Nanobody substitutions against a DprA winged helix domain-containing protein

The target, a DprA winged helix domain-containing protein from an Acidobacteriota bacterium: MPPEADVMRRPQANFDALLQRIRTDYVETPGLRLTLAQAQRLWDLDRNACLVVLAALVDDHFLRREPDGRYVRAESSAASGSVA

The starting nanobody: QVQLVESGGGLVQPGGSLRLSCAASGFTLTSYSMYWVRQAPGKGPEWLSHMSRSGGDIKYTDSVKGRFTISRDNAKNTLYLQMNSLKPDDTAVYYCVAFGGRYSFKTYWGQGTQVTVSS

Computed backbone of the complex, before any changes:
Amino acid sequence: MPPEADVMRRPQANFDALLQRIRTDYVETPGLRLTLAQAQRLWDLDRNACLVVLAALVDDHFLRREPDGRYVRAESSAASGSVA
Amino acid sequence: QVQLVESGGGLVQPGGSLRLSCAASGFTLTSYSMYWVRQAPGKGPEWLSHMSRSGGDIKYTDSVKGRFTISRDNAKNTLYLQMNSLKPDDTAVYYCVAFGGRYSFKTYWGQGTQVTVSS
């Protein structure tokens, strides 16, 4: 199977795997705070792809963007409304 | 039961225009971030355009900025990509993608529509 056969497949599986990796990284490293550049390096993404993924995760409320431009888990804001 | 169906692709001459449609069913478009993605033969996927759930944040990759316009019609639950000034390099399968919702972190893709730009 030639290496370039993957680019002829639907890209959904590759992107879903990326999303799972990103979720795992934030879940398994509490307090992870990434700039765009750090995220690009960590996940080996070009700038456009990385912005797309991060914007999607912010729009979905998994991440939030801090005023300094870093991306963090948004879980703490959702949890504060349910504290016993 | 979420489904996205793209249409409007076809053969067009360089400099021409096409309007792609993406009809969604089983969910409301305004609950998801929406994207257009294309994949040319022998190449990796290229993310072209994004529209946030509110519709207020719209982005384009540099290769299509100024030529392509993403929009939606909420009453028809349909996303659009207006493509102007088409070039042979725009030849690809074009996909509509929905992302997010209900903590699944899954993407939903249509089957794609072929756009061929050739004289």
């Amino acid at each position: 199977m030639p290496p370039e056969a993957d680019v002829m497949r639907r890209p959904q599986a590759n992107f879903d795997a990326l999303l799972q990796r990103i979720r795992t990284d934030y879940v398994e490293t509490p307090g992870l705070r990434l700039t765009l550049a750090q995220a690009q390096r960590l996940w080996d993404l070009d700038r456009n792809a990385c912005l797309v993924v991060l914007a999607a995760l912010v729009d979905d409320h998994f991440l939030r963007r801090e005023p300094d431009g870093r991306y963090v888990r948004a879980e703490s804001s959702a949890a504060s409304g349910s504290v016993a | 039961q979420v489904q996205l169906v793209e249409s409007g692709g076809g053969l067009v001459q360089p400099g021409g225009s096409l309007r792609l449609s993406c009809a969604a069913s089983g969910f409301t478009l305004t609950s998801y971030s929406m994207y257009w993605v294309r994949q040319a033969p022998g190449k990796g996927p290229e993310w072209l355009s994004h529209m946030s759930r509110s519709g207020g944040d719209i982005k384009y990759t540099d290769s299509v900025k100024g030529r392509f316009t993403i929009s939606r019609d909420n009453a028809k639950n349909t996303l659009y990509l207006q493509m102007n000034s088409l070039k042979p390099d725009d030849t690809a399968v074009y996909y509509c993608v929905a992302f997010g919702g209900r903590y699944s972190f899954k993407t939903y893709w249509g089957q794609g529509t072929q756009v061929t730009v050739s004289s």

The site spans two helical stretches of the target, with nonpolar Phe15, Leu19, Val52, Ala56 and Leu57 alongside acidic Asp16, Asp59 and Asp60. The nanobody meets it with all three CDRs and several framework residues.

Every gain, loss or lack of change described here is a computed estimate rather than a measurement, as are the structures. Numbering is sequential along each chain, and residues below belong to the nanobody unless labelled as the target's.

1. Together, p.Ser104Asp, p.Phe105Trp and p.Lys106Asp are expected to reduce affinity sharply. In the starting CDR3, Phe105 rests against target Arg23, Leu57 and Phe62. The candidate cannot be placed reliably, so crowding by tryptophan or repulsion near target Asp16 remains conjecture. The starting design stays the incumbent.

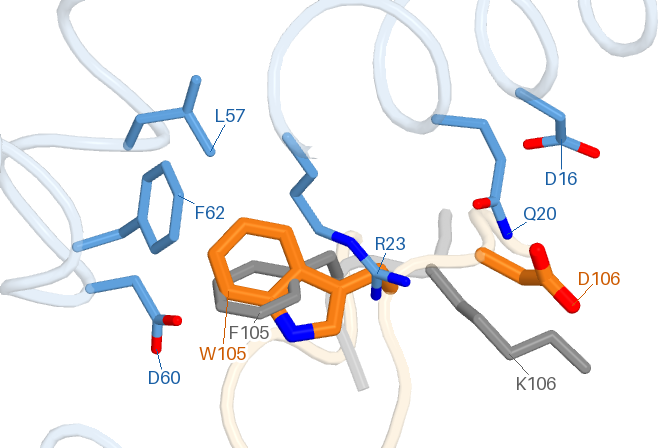
Substitutions p.Phe105Trp and p.Lys106Asp near target Asp16, Arg23, Leu57 and Phe62, with old side chains gray, new ones orange and target residues blue. In every panel, a dashed line is a polar contact in that particular model; the text counts only contacts that most of the models share.

2. The CDR2 pair p.His50Tyr and p.Arg53Lys is expected to enhance affinity and gives a new incumbent. His50 only grazes target Ala55, whereas tyrosine covers target Val52, Ala55 and Ala56 and hydrogen-bonds to the target backbone. Position 53 moves its salt bridge from target Asp59 to Asp60. Either change could be responsible.

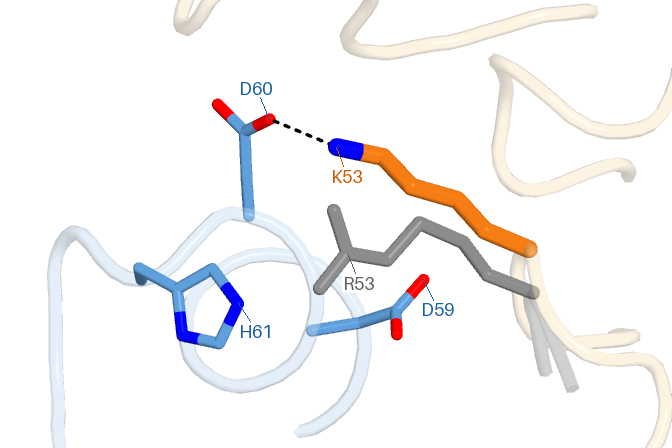
Substitution p.Arg53Lys beside target Asp59, Asp60 and His61.

3. With p.Gly100His in CDR3, enhanced affinity is expected, and the substitution is kept. Histidine lies against target Asp60, which glycine hardly reaches, and the Gly101 backbone gains a hydrogen bond to that aspartate. This apparently outweighs contacts lost at target Ala55 and Ala56.

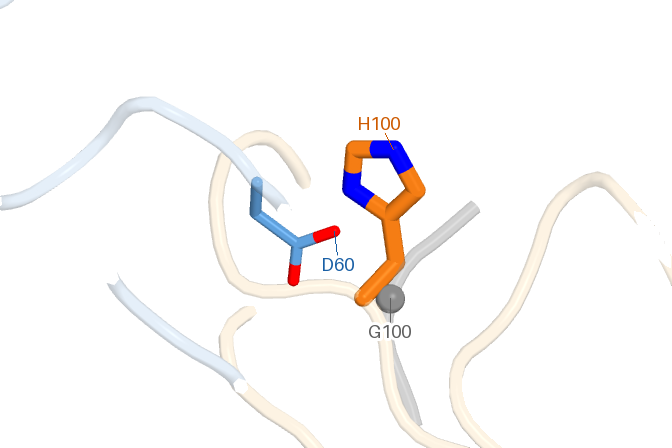
Substitution p.Gly100His beside target Asp60.

4. Next door, p.Gly101Lys is expected to reduce affinity greatly and is dropped. Lysine keeps the backbone bond to target Asp60 and adds packing there, but His100 loses its own contact and Lys53 loses a bond to the backbone of target Asp59. The long side chain may displace its neighbours despite its complementary charge.

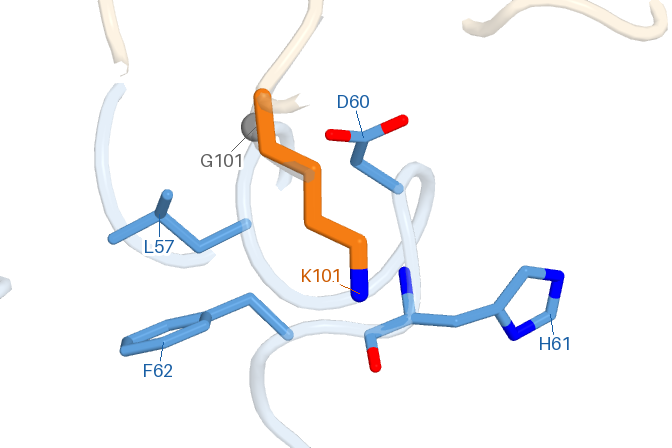
Substitution p.Gly101Lys with target Leu57, Asp60, His61 and Phe62.

5. Combining p.His100Gly with p.Thr107Ser leaves predicted affinity about level, so the incumbent stands. The reversion gives up packing on target Asp60. Serine touches target Phe15 and keeps the hydroxyl bond to target Asp16, though the backbone bond there disappears. The effects could be small or could cancel.

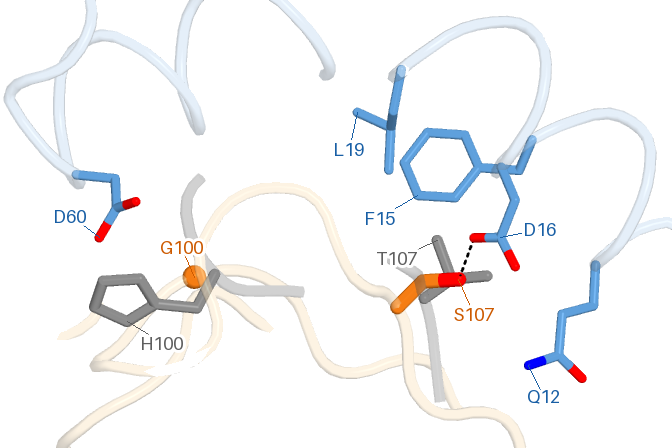
Substitutions p.Thr107Ser and p.His100Gly with target Gln12, Phe15, Asp16 and Asp60.

6. The candidate carrying p.Ser52Asn, p.Tyr103Gly and p.Thr107Ser is expected to enhance affinity and becomes the incumbent. Asparagine reaches further than serine and hydrogen-bonds to target Asp59. Tyr103 has no stable partner, while flexible glycine offers its backbone to target Arg23. Ser107 keeps threonine's bonds and contacts target Phe15. The credit cannot be divided.

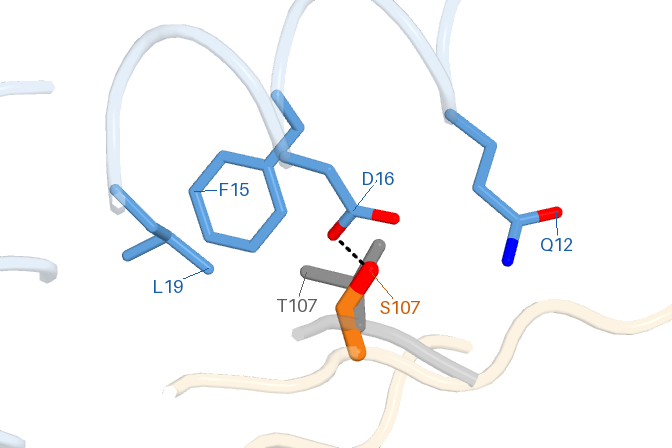
Substitution p.Thr107Ser among target Gln12, Phe15, Asp16 and Leu19.

7. For p.Tyr35His, p.Tyr50Asp and p.Gly101Ile, the expectation is much reduced affinity, and none is kept. Both tyrosines' packing and hydrogen bonds around target Val52 vanish, while isoleucine adds contact with target Leu57 and Asp60. A carboxylate beside nonpolar surface is one plausible cost, and bulk at 101 is another.

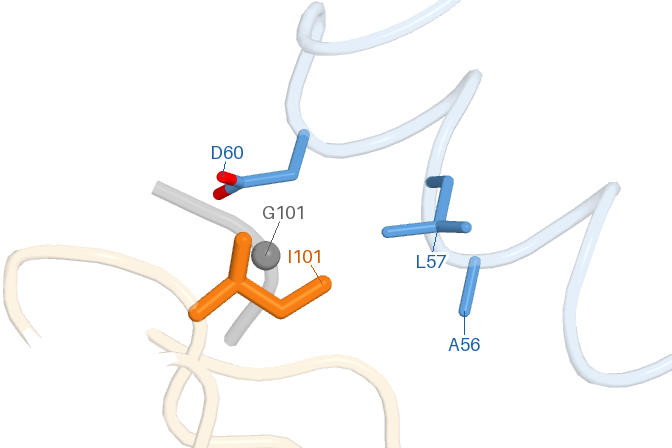
Substitution p.Gly101Ile near target Ala56, Leu57 and Asp60.

8. Alone, p.Tyr35Arg in CDR1 is expected to reduce affinity markedly, leaving the incumbent in place. Arginine trades tyrosine's hold on target Val52 for contact with target Ala56 and a salt bridge to target Asp60. Tyr50 and Lys53 both lose packing, suggesting that accommodating the arginine disturbs CDR2.

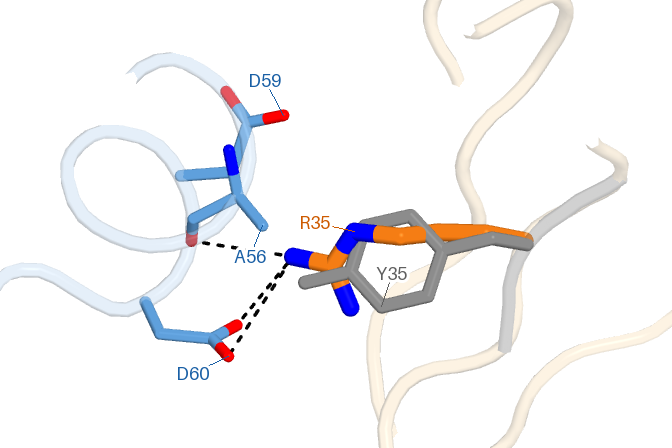
Substitution p.Tyr35Arg near target Ala56, Asp59 and Asp60, with the old binder overlaid on the new pose.

9. Adding a hydroxyl through p.Phe99Tyr brings a large expected reduction in affinity, so phenylalanine stays. The ring exchanges target Leu57 for Phe15, and the backbones of Gly103 and Ser104 lose their bonds to target Arg23 and Gln20. In these surroundings, the hydroxyl may push CDR3 out of position.

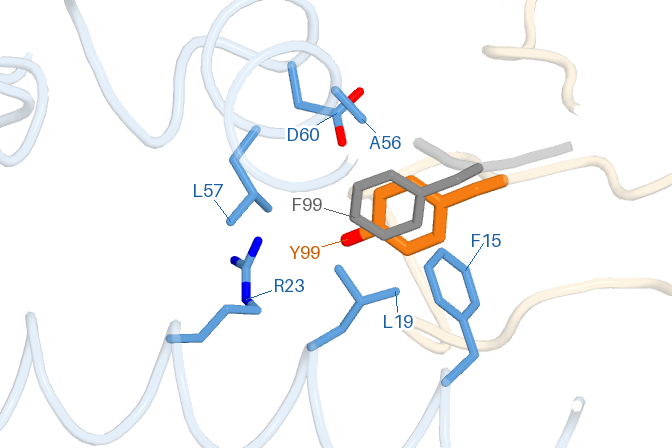
Substitution p.Phe99Tyr among target Phe15, Leu19, Ala56 and Leu57.

10. The set p.Phe99Leu, p.Gly101Ala and p.Arg102Ile is expected to leave affinity essentially unchanged and is not adopted. Leucine retains target Leu19 but loses target Ala56 and Leu57. Ala101 and Ile102 both settle against target Asp60, perhaps compensating.

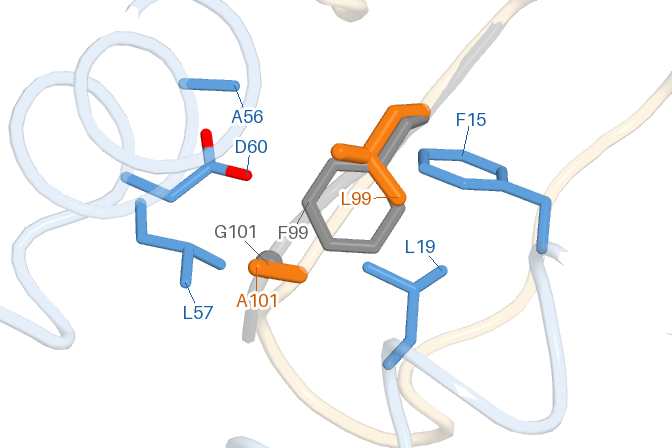
Substitutions p.Phe99Leu and p.Gly101Ala with target Leu19, Ala56, Leu57 and Asp60.

11. Making p.Asn52Ser, p.Phe105Leu and p.Ser107Gly at once is expected to reduce affinity steeply, and the incumbent holds. Leucine keeps phenylalanine's partners, but position 52 loses its hydrogen bond to target Asp59, and position 107 loses those to target Gln12 and Asp16. These polar losses are likely suspects, though neither is isolated.

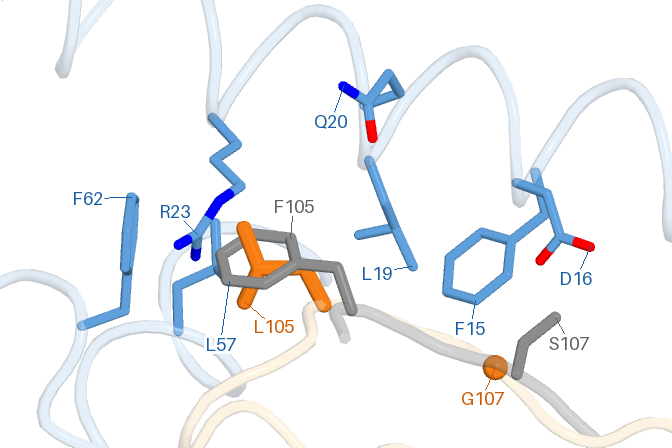
Substitutions p.Phe105Leu and p.Ser107Gly with target Phe15, Asp16, Arg23 and Phe62.

12. With p.Asp57Trp and p.Phe99Met, substantially reduced affinity is expected, and both are discarded. Tryptophan gains packing on target Leu51 and Ala55, and methionine adds target Phe15 to phenylalanine's partners. Apart from a lost bond between Asn52 and target Asp59, the contacts do little to explain this.

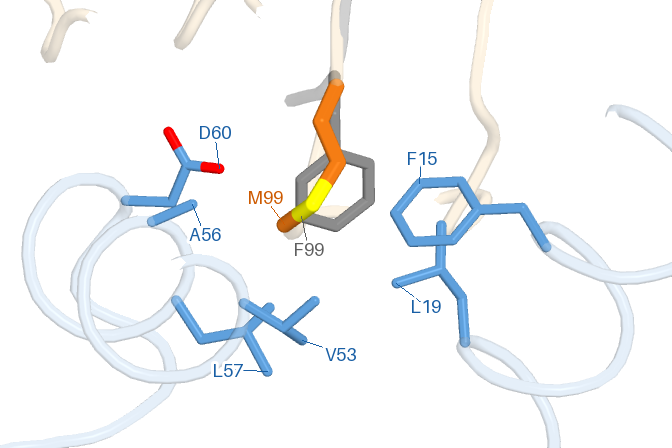
Substitution p.Phe99Met among target Phe15, Leu19, Ala56 and Leu57.

13. The single substitution p.Tyr35Ala is expected to enhance affinity and joins the incumbent. Alanine makes no lasting contact, but Trp47 and Phe99 take over tyrosine's packing on target Val52, and Phe99 shifts from target Leu57 to Phe15. Removing one ring seems to let two others fit better.

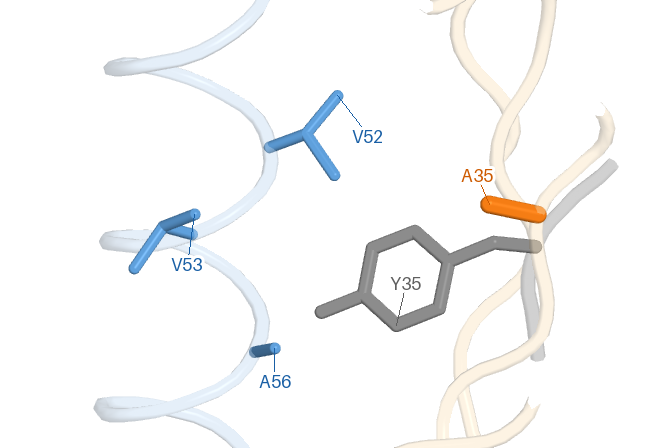
Substitution p.Tyr35Ala near target Val52, Val53 and Ala56.

14. In CDR3, p.Phe99Leu, p.Arg102Tyr and p.Ser107Gln are expected to reduce affinity strongly and are left behind. Leucine loses target Leu19 and Val52, and tyrosine forfeits the salt bridge Arg102 now makes with target Asp60. Glutamine lacks serine's hydrogen bonds to target Asp16. Any of these could contribute.

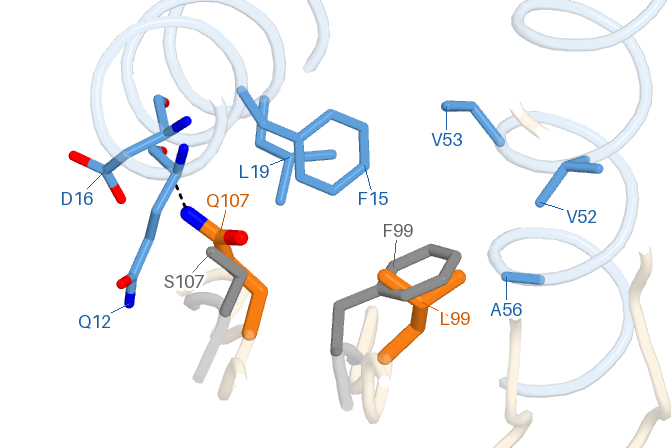
Substitutions p.Ser107Gln and p.Phe99Leu with target Gln12, Phe15, Asp16 and Leu19.

15. From p.Ser33Met, p.Tyr50Met and p.Ser104Val comes a large predicted reduction in affinity, so the incumbent remains. Met33 gains packing on target Ala55, Ala56 and Asp59, while Met50 covers less than tyrosine. Hydrogen bonds from position 104 to target Gln20 and from Asn52 to target Asp59 disappear, possibly outweighing the added packing.

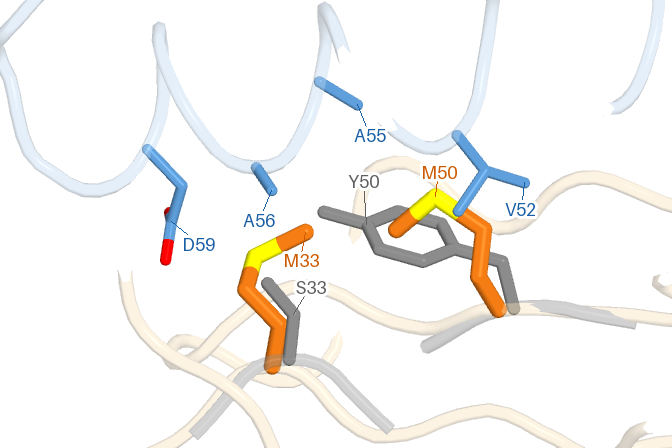
Substitutions p.Tyr50Met and p.Ser33Met beside target Val52, Ala55, Ala56 and Asp59.

16. After p.Tyr50Ser, little change in affinity is expected, and tyrosine is retained. Serine touches target Val52 but not Ala55 or Ala56, and Asn52 loses its bond to target Asp59. New packing by Lys59 and Phe99 along that helix may fill the gap.

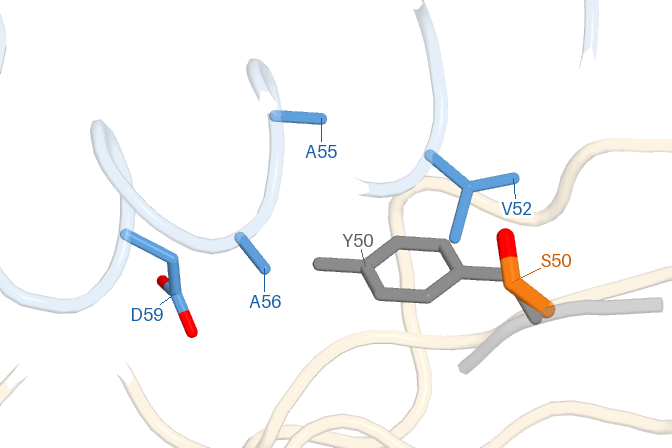
Substitution p.Tyr50Ser beside target Val52, Ala55, Ala56 and Asp59.

17. Pairing p.Phe99Tyr with p.Arg102Lys is expected to be roughly neutral for affinity, and the incumbent is unchanged. Tyr99 loses target Leu19 but hydrogen-bonds to the backbone of target Val52, while Lys102 touches target Asp60 without the salt bridge. Room left by Ala35 might explain the contrast with candidate 9, although the lysine confounds the comparison.

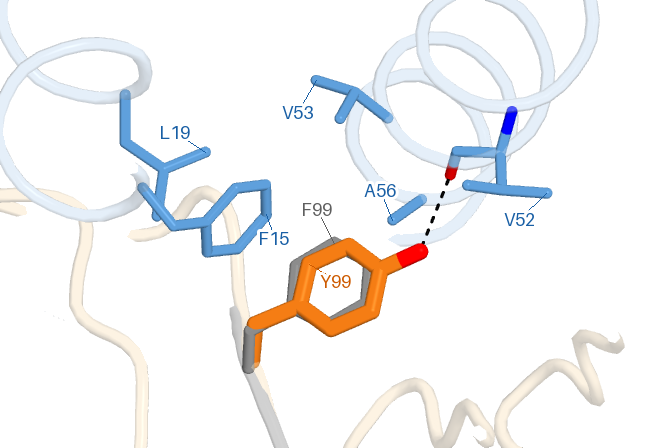
Substitution p.Phe99Tyr among target Phe15, Leu19, Val52 and Ala56.

The best design overall is candidate 13, with greatly enhanced predicted affinity over the start. It carries p.Tyr35Ala, p.His50Tyr, p.Ser52Asn, p.Arg53Lys, p.Gly100His, p.Tyr103Gly and p.Thr107Ser.

Its sequence: QVQLVESGGGLVQPGGSLRLSCAASGFTLTSYSMAWVRQAPGKGPEWLSYMNKSGGDIKYTDSVKGRFTISRDNAKNTLYLQMNSLKPDDTAVYYCVAFHGRGSFKSYWGQGTQVTVSS

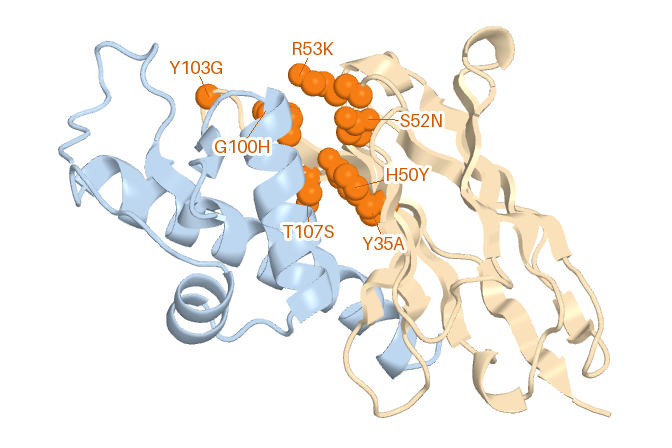
The final complex, with the target pale blue, the nanobody pale orange and side chains that differ from the start as orange spheres.

So what does this target want? Over its nonpolar surface, the predictions favor aromatic packing from Trp47, Tyr50, Phe99, Phe105 and Trp109, with a small residue at 35 that appears to give neighbouring rings room. Position 50 has some latitude, since serine does about as well once Ala35 is present.

Around that core, they favor Asn52 and Lys53 at target Asp59, positive charges at 53 and 102 facing target Asp60, and histidine over glycine at 100. A short hydroxyl side chain at 107 suits target Asp16, while the backbone of Gly103, Ser104 and Phe105 bonds to target Arg23 and Gln20.

The predictions disfavor arginine at 35, lysine at 101, tyrosine at 99 while Tyr35 remains, and combinations that strip the hydrogen bonds at 104 or 107. An added contact or salt bridge is best judged together with what its neighbours lose.